The target was holo-[acyl-carrier-protein] synthase from Chloroflexota.

Target sequence: MKIASGVDLVEIERFESALSRHGNRLLERVFTTAELEEAGNHPASLAARFAAKEAVAKALGTGIGPVSWREIEIRRGSARQPLLSLHGAAAQLSADLGLVHWSISLSHSQETAVAVAFAVGD

Starting antibody Fv, numbered sequentially along each chain: VH: EVQLQQSGPELVKPGASVKMSCKASGYDMKEYFLHWVKQKPGQGLEWIGFIFAAVNWIKYNEKFKGKATLTSDKSSSTAYMELSSLTSKDSAVYYCARLPNEESEFDYWGQGTTLTVSS VL: DVLMTQTPLSLPVSLGDQASISCRSSQSFLKDEFDTFIEWYLQKPGQSPKLLIYKISERASGVPDRFSGSGSGTDFTLKISRVEAEDLGVYYCFQSYQLPLTFGGGTKLEIK

In silico complex, binder last:
Amino acid sequence: MKIASGVDLVEIERFESALSRHGNRLLERVFTTAELEEAGNHPASLAARFAAKEAVAKALGTGIGPVSWREIEIRRGSARQPLLSLHGAAAQLSADLGLVHWSISLSHSQETAVAVAFAVGD
Amino acid sequence: EVQLQQSGPELVKPGASVKMSCKASGYDMKEYFLHWVKQKPGQGLEWIGFIFAAVNWIKYNEKFKGKATLTSDKSSSTAYMELSSLTSKDSAVYYCARLPNEESEFDYWGQGTTLTVSS
Amino acid sequence: DVLMTQTPLSLPVSLGDQASISCRSSQSFLKDEFDTFIEWYLQKPGQSPKLLIYKISERASGVPDRFSGSGSGTDFTLKISRVEAEDLGVYYCFQSYQLPLTFGGGTKLEIK
């Protein structure tokens, strides 16, 4: 049985400052169109998804780089639950590691966004 | 050529409001954050806030919440700042600015709008 | 809020002198996934501020190599190796690590 986990914290005011210096191109590099439509202009929601992408990349053992931001997609299901979709290199790495089932959870306060990711396989 | 052109000087009475403009040319206003900065005569610089016109994302320095209101008109590539309930403490030069980033090492500043609040 | 404390407030120099301006932040800037922007601006009389240094040590386009920036943690320095008349004015450090964005109080470089 294989188990992987990752966690990430994002200070929302630091995240907003970074976005203010990088503009729309950073948003498009990190987030899919669907993610931006779901999170809108709500910084805490964007920060939480950013934290989730980092948490998943940590669980995969690489961090961002070998897998890209958009390859780790966080959507909202019909019951408002977070849904993880892995694409490209991130999906291949998950398969290579034998990580079959994923669970993610996101939360934020006024100041901090947090995400956790767990994966299990045989 | 990237240019930020600000509206002209304003002389107003206490208690009034003023709305000043910053017209962006030479680049797509939606792709960059636009910052506003206050400078009282003979004093330093103070960040007011920013606006990101693509999604109308606006953030204020807490000191200016309730004082400043940032808006934009994408069709005319113009950003606005409205200052309300003016007092003499609001007399200053106000700048709009586009700050450097990873893809552009250039800053662009408007020429400044001088606001004088006198009774 | 990140306070940027700039020293000295006034720096009288003779042309050709070396000048050094210090900026100290109230908190350390931790390296993370985003670039940290510590910048230096020069404002000449009657003009808007103009960028000299960004990302702590990178000279903006067209800035002479007599200007250099350095620092880490909480301590940042702007140096001018040989002051020229065109360098006179007020220098500001600036942080965009965390909202609200904040400037130092300024250093006036002037002829003694």

All structures and effects on binding reported here came from computational prediction, and none was measured at the bench.

The first step, light p.Phe34Tyr, was predicted to be severely damaging. In CDR-L1, the phenylalanine had rested against target Arg14, Phe15, Ala18 and Phe50, with a backbone hydrogen bond to Arg14. With tyrosine, the complex could not be modelled reliably. The added hydroxyl may have found neither room nor a partner on this largely hydrophobic patch.

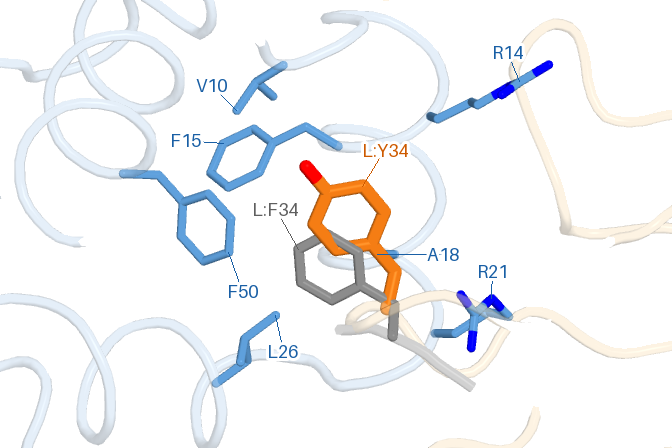
Light p.Phe34Tyr near target Arg14, Phe15, Ala18 and Phe50, with the old side chain gray, the new one orange and target residues blue. The close-ups each come from a single predicted structure, whose polar contacts are dashed; the text counts only contacts that most of the models share.

Light p.Leu99Glu, in CDR-L3, was also far inferior by the score. Leucine had lain along target helix residues Glu13, Glu16 and Ser17, whereas the variant yielded no dependable binding arrangement. Losing the hydrophobic side chain probably mattered, and a negative charge beside two glutamates may have added repulsion.

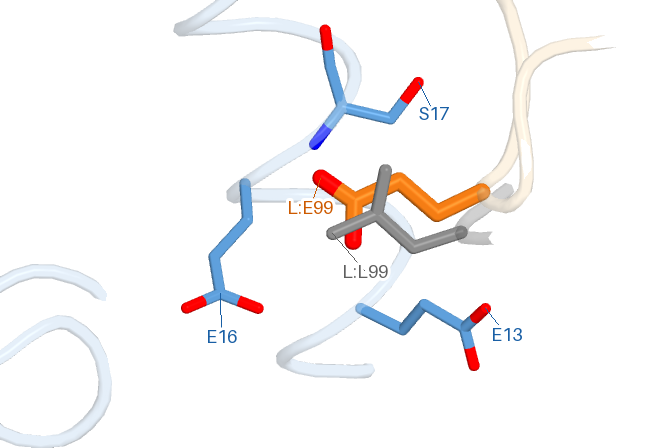
Light p.Leu99Glu beside target Glu13, Glu16 and Ser17.

Light p.Tyr97Asp was predicted to be harmful. This CDR-L3 tyrosine had leaned on target Arg14 and made a backbone hydrogen bond to it. Aspartate might have paired with the arginine, but the antibody instead adopted a different pose, in which it formed a backbone hydrogen bond with target His22.

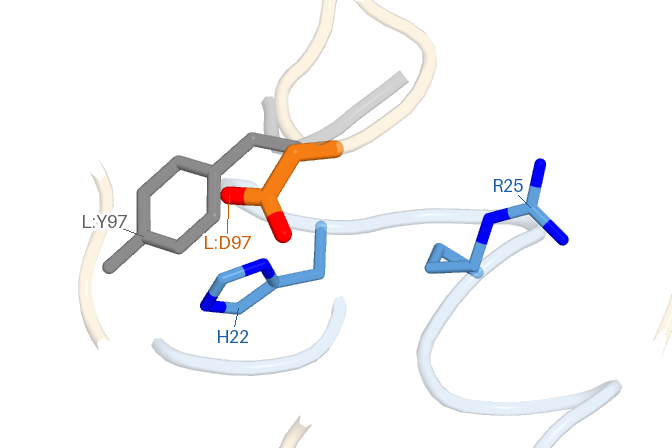
Light p.Tyr97Asp with target His22 and Arg25, the old binder laid onto the new pose.

A second change at that position, light p.Tyr97Val, was predicted to be highly damaging. The contacts with target Arg14 gave way to an uncertain placement of the antibody. Valine is hydrophobic but short and branched, and presumably could not replace the flat ring against the arginine.

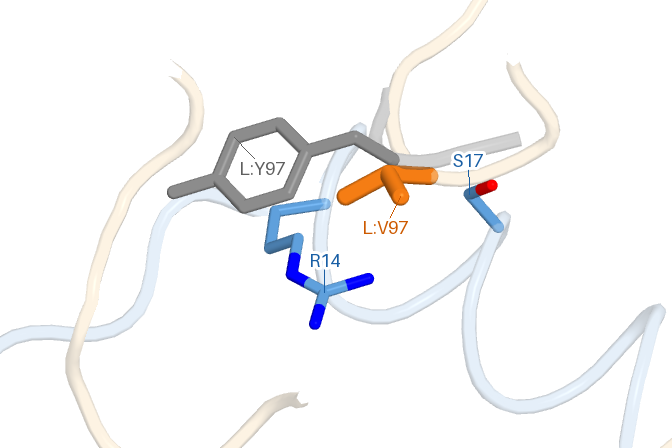
Light p.Tyr97Val with target Arg14 and Ser17, the variant laid onto the earlier design's pose.

Light p.Leu101Gln was predicted to be advantageous and was carried forward. The CDR-L3 leucine had only grazed target Ser17, while glutamine hydrogen-bonded to both Ser17 and Ser20. An amide, able to donate and accept hydrogen bonds, plausibly suited these hydroxyls better. Elsewhere, light Asp35 gained contact with target His22, and light Phe34 lost its backbone bond to Arg14.

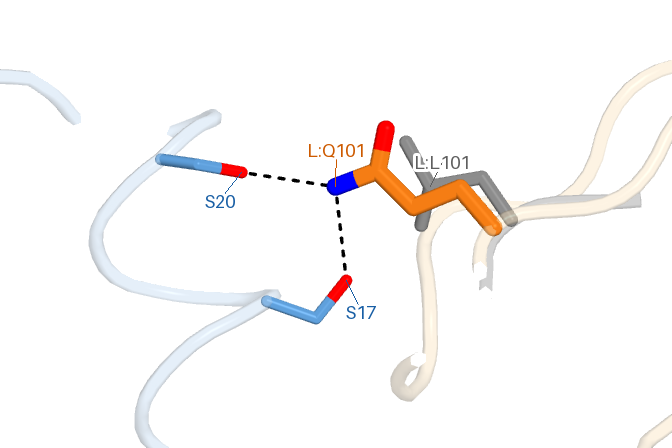
Light p.Leu101Gln beside target Ser17 and Ser20.

Made on that background, light p.Glu33Phe was superior by the score and was also kept. The CDR-L1 glutamate had touched target Phe50 while lying near the like charges of Asp8 and Glu54. Phenylalanine settled against target Val10, Arg14, Phe15, Ala18 and Phe50, so the gain probably combined relief of repulsion with broader hydrophobic contact. New hydrogen bonds also linked heavy Glu31 to target Asn24 and heavy His35 to the Ser20 backbone, although light Phe34 and Asp35 lost contacts with Arg14.

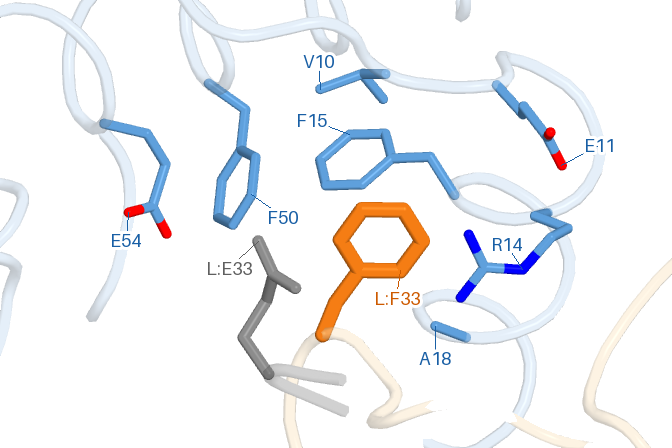
Light p.Glu33Phe among target Val10, Arg14, Phe15, Ala18, Phe50 and Glu54.

Heavy p.Tyr32Gly, in CDR-H1, was far inferior to the best design so far by the score. Tyrosine had only brushed target His22 and Gly23, and glycine made no lasting contact, a loss too small to explain the result. However, the nearby heavy Glu31 and His35 lost their hydrogen bonds while CDR-H3 gained contacts. The tyrosine may have supported a loop shape that flexible glycine could not hold.

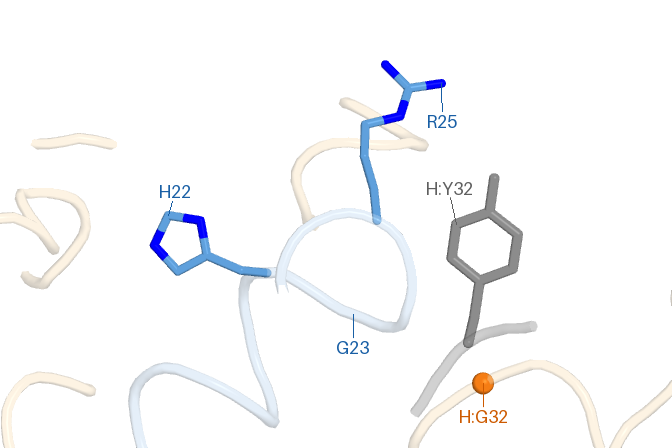
Heavy p.Tyr32Gly near target His22, Gly23 and Arg25.

The next step, light p.Thr36Glu, was predicted to be harmless but brought no real gain, and was not kept. The CDR-L1 threonine had marginal contact with target Arg21. Glutamate made a backbone hydrogen bond with that residue but no salt bridge, so the opposite charge apparently added little.

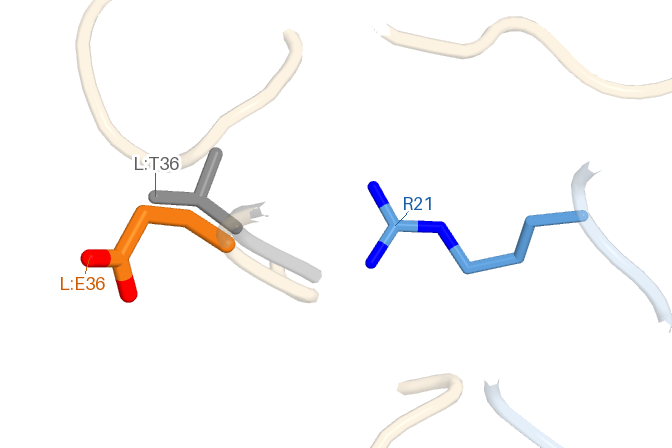
Light p.Thr36Glu beside target Arg21.

Light p.Leu99Ala was predicted to be very harmful. Once the leucine lying over target Glu13, Glu16 and Ser17 was shortened, no trustworthy pose emerged. Because alanine is uncharged, repulsion could not explain both changes at this position. The loss of leucine's hydrophobic bulk was the likelier common cause.

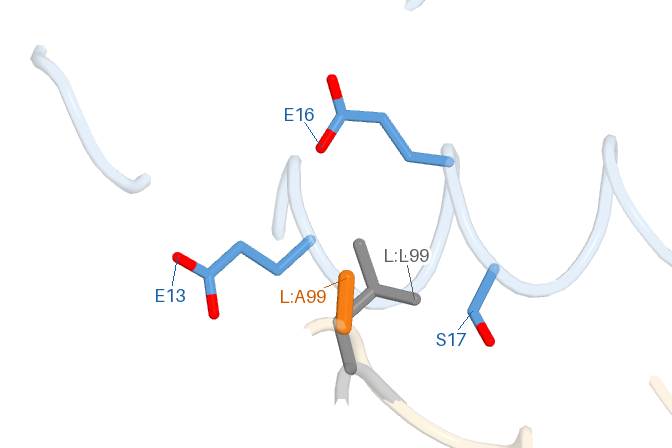
Light p.Leu99Ala beside target Glu13, Glu16 and Ser17.

In CDR-H2, heavy p.Asn56Thr was inferior by the score. Asparagine had formed a backbone hydrogen bond with Asn41 in a target loop, whereas threonine kept no stable contact. Since the bond involved backbone, the branched threonine may have acted by altering the local loop conformation.

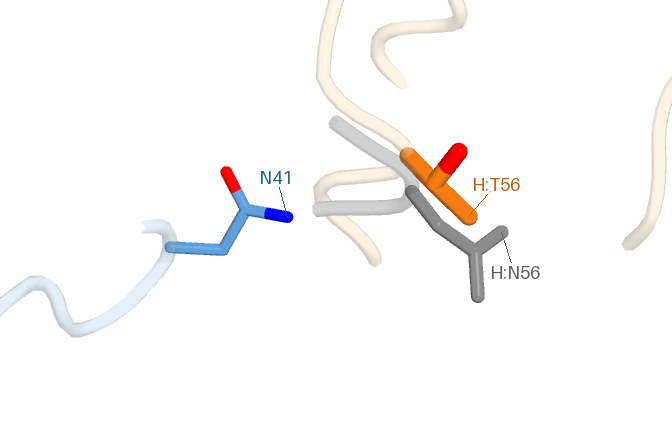
Heavy p.Asn56Thr beside target Asn41.

Heavy p.Glu103Gln was predicted to be strongly damaging. This CDR-H3 glutamate had formed salt bridges with target Arg25 and Arg29, while glutamine merely skimmed His22, Gly23 and Asn24. The hydrogen bonds of heavy Glu31 and His35 disappeared too. As the two side chains are almost the same size, the negative charge was most likely what mattered.

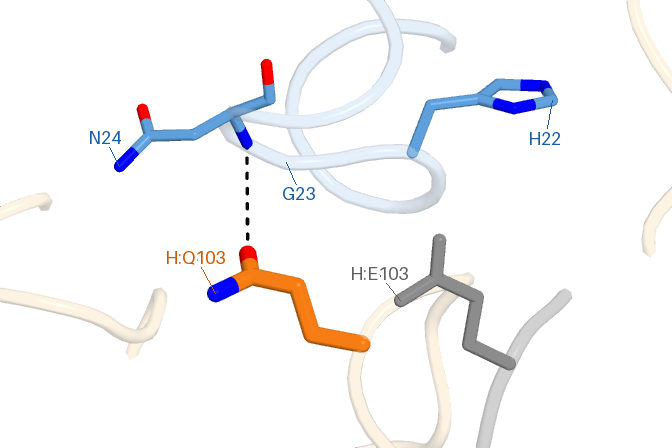
Heavy p.Glu103Gln with target His22, Gly23 and Asn24, the old binder laid onto the new pose.

By the score, heavy p.His35Leu was likewise much inferior. Histidine had sat against target Ser20 and hydrogen-bonded to its backbone. Leucine, which has no polar side-chain atoms, held no consistent contact. Heavy Glu103 also lost its salt bridge to target Arg29, and heavy Glu31 and Asn101 lost packing, suggesting that the histidine helped seat the surrounding loops.

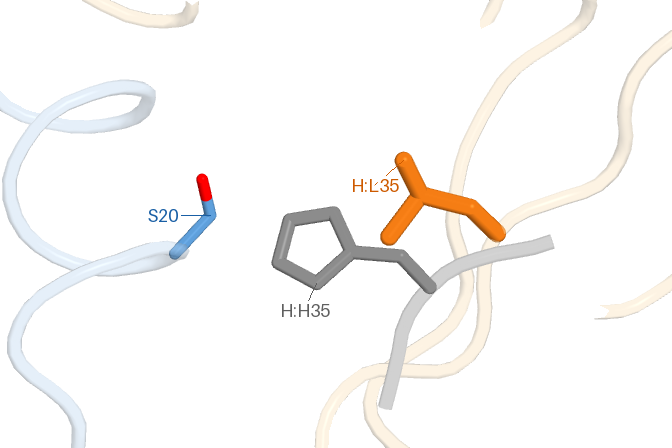
Heavy p.His35Leu beside target Ser20.

Light p.Tyr97Trp was predicted to be severely harmful. Tyrosine had packed against and hydrogen-bonded to target Arg14, and tryptophan kept the packing with a backbone hydrogen bond, so local contacts explained little. Farther away, heavy Glu31 and His35 lost their bonds as CDR-H3 gained others. The larger ring system may have shifted the antibody on the helix.

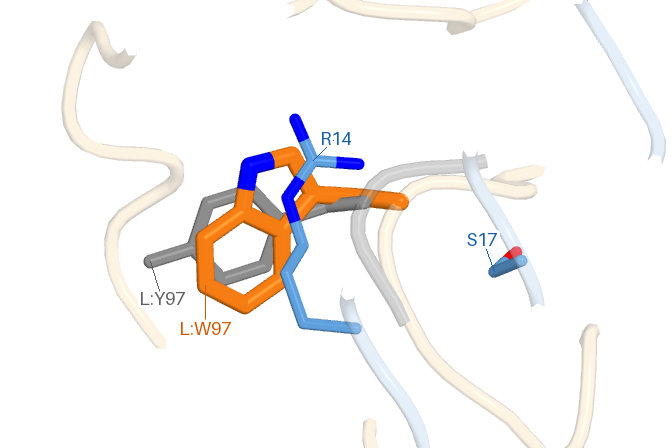
Light p.Tyr97Trp near target Arg14 and Ser17.

At the neighbouring position, light p.Gln98Lys was predicted to be helpful and joined the best design so far. Glutamine had touched target Arg14, while lysine lay against both Glu13 and Arg14, and light Leu99 gained a backbone-to-backbone hydrogen bond with Glu13. A long, positive side chain may have suited that acidic residue, although it formed no salt bridge. The gain came despite heavy Lys59 losing its salt bridge to target Glu13 and heavy Trp57 losing contact with Leu19.

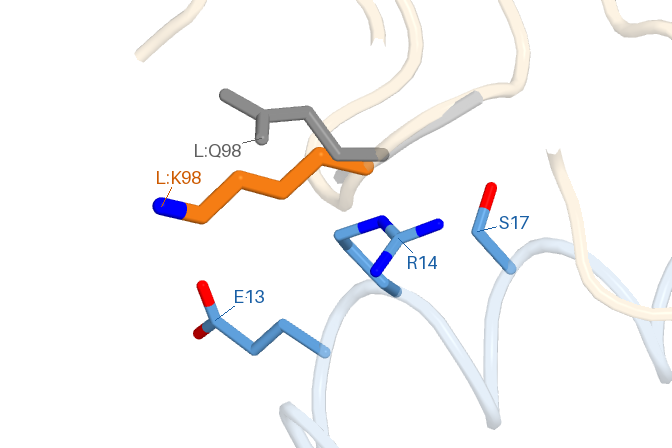
Light p.Gln98Lys near target Glu13, Arg14 and Ser17.

Light p.Phe33Trp was predicted to be tolerated, with essentially no change, and phenylalanine was retained. Tryptophan preserved the contacts with target Val10, Arg14, Phe15 and Phe50 but not Ala18, while heavy Trp57 took over from light Phe34 against target Leu19. The patch appeared to accept either aromatic residue without rewarding extra size.

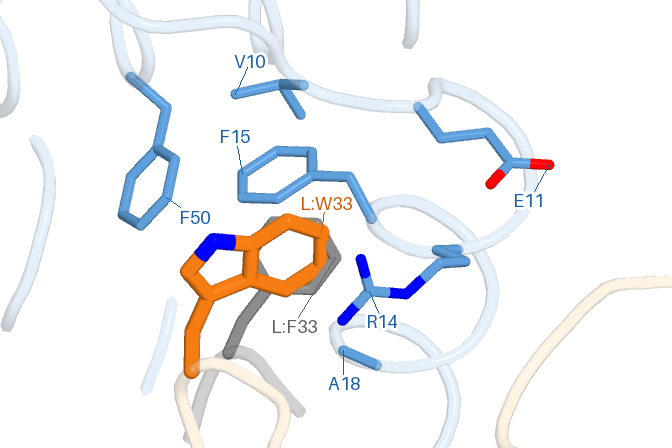
Light p.Phe33Trp among target Val10, Arg14, Phe15, Ala18 and Phe50.

Light p.Tyr97Phe was level with the best design so far by the score, and tyrosine stayed. Phenylalanine still lay against target Arg14 but lacked the hydrogen bond, so the hydroxyl seemed dispensable. Together with the aspartate, valine and tryptophan variants, this suggested that the position needed a single aromatic ring.

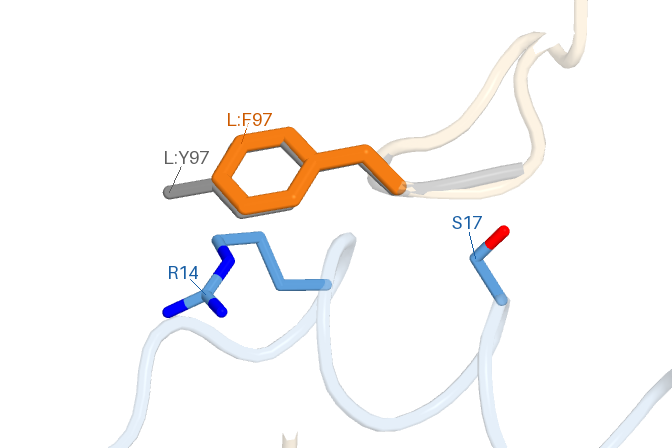
Light p.Tyr97Phe near target Arg14 and Ser17.

The best design overall therefore carried light p.Glu33Phe/p.Gln98Lys/p.Leu101Gln, with the heavy chain unchanged. It was far superior to the starting design by the score, and its interface was predicted with confidence.

Final sequence: VH: EVQLQQSGPELVKPGASVKMSCKASGYDMKEYFLHWVKQKPGQGLEWIGFIFAAVNWIKYNEKFKGKATLTSDKSSSTAYMELSSLTSKDSAVYYCARLPNEESEFDYWGQGTTLTVSS VL: DVLMTQTPLSLPVSLGDQASISCRSSQSFLKDFFDTFIEWYLQKPGQSPKLLIYKISERASGVPDRFSGSGSGTDFTLKISRVEAEDLGVYYCFQSYKLPQTFGGGTKLEIK

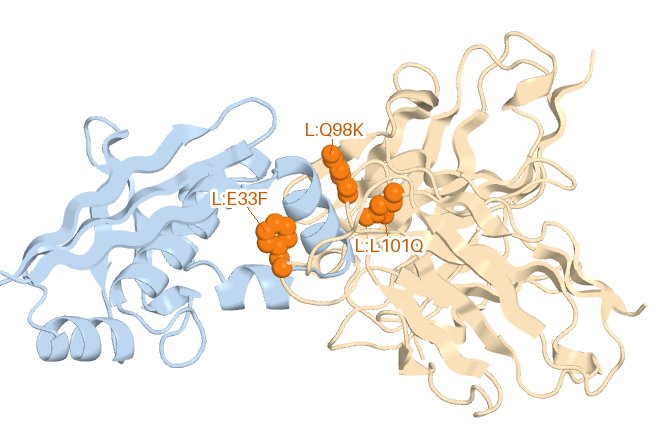
The whole final complex, with the target pale blue, the binder pale orange and side chains that differ from the start as orange spheres.

Against this target, the predictions favored a binder covering the helix from Glu13 to Arg21 and the residues just beyond it. The hydrophobic patch around target Phe15, Ala18 and Phe50 was best served by phenylalanine or tryptophan at light 33 and phenylalanine at light 34. Along the helix, the preferred residues were tyrosine or phenylalanine at light 97 against Arg14, lysine at light 98 and leucine at light 99 beside Glu13, and glutamine at light 101 bonding to Ser17 and Ser20. In the heavy chain, the predictions favored histidine at 35 for the Ser20 backbone, asparagine at 56 for Asn41, a negative charge at 103 for Arg25 and Arg29, and tyrosine at 32, probably for loop support. Heavy Phe33, Phe50, Phe52, Trp57 and Lys59 also contributed modelled contacts but were never varied.

The predictions disfavored acidic residues at light 33 and 99, near the target's own carboxylates, as well as a hydroxyl on light 34, a shortened side chain at light 99, and a smaller or larger replacement for the ring at light 97. They also argued against removing the charge at heavy 103, the hydrogen-bonding side chain at heavy 35 or the ring at heavy 32, since each of those changes disturbed contacts beyond its own position.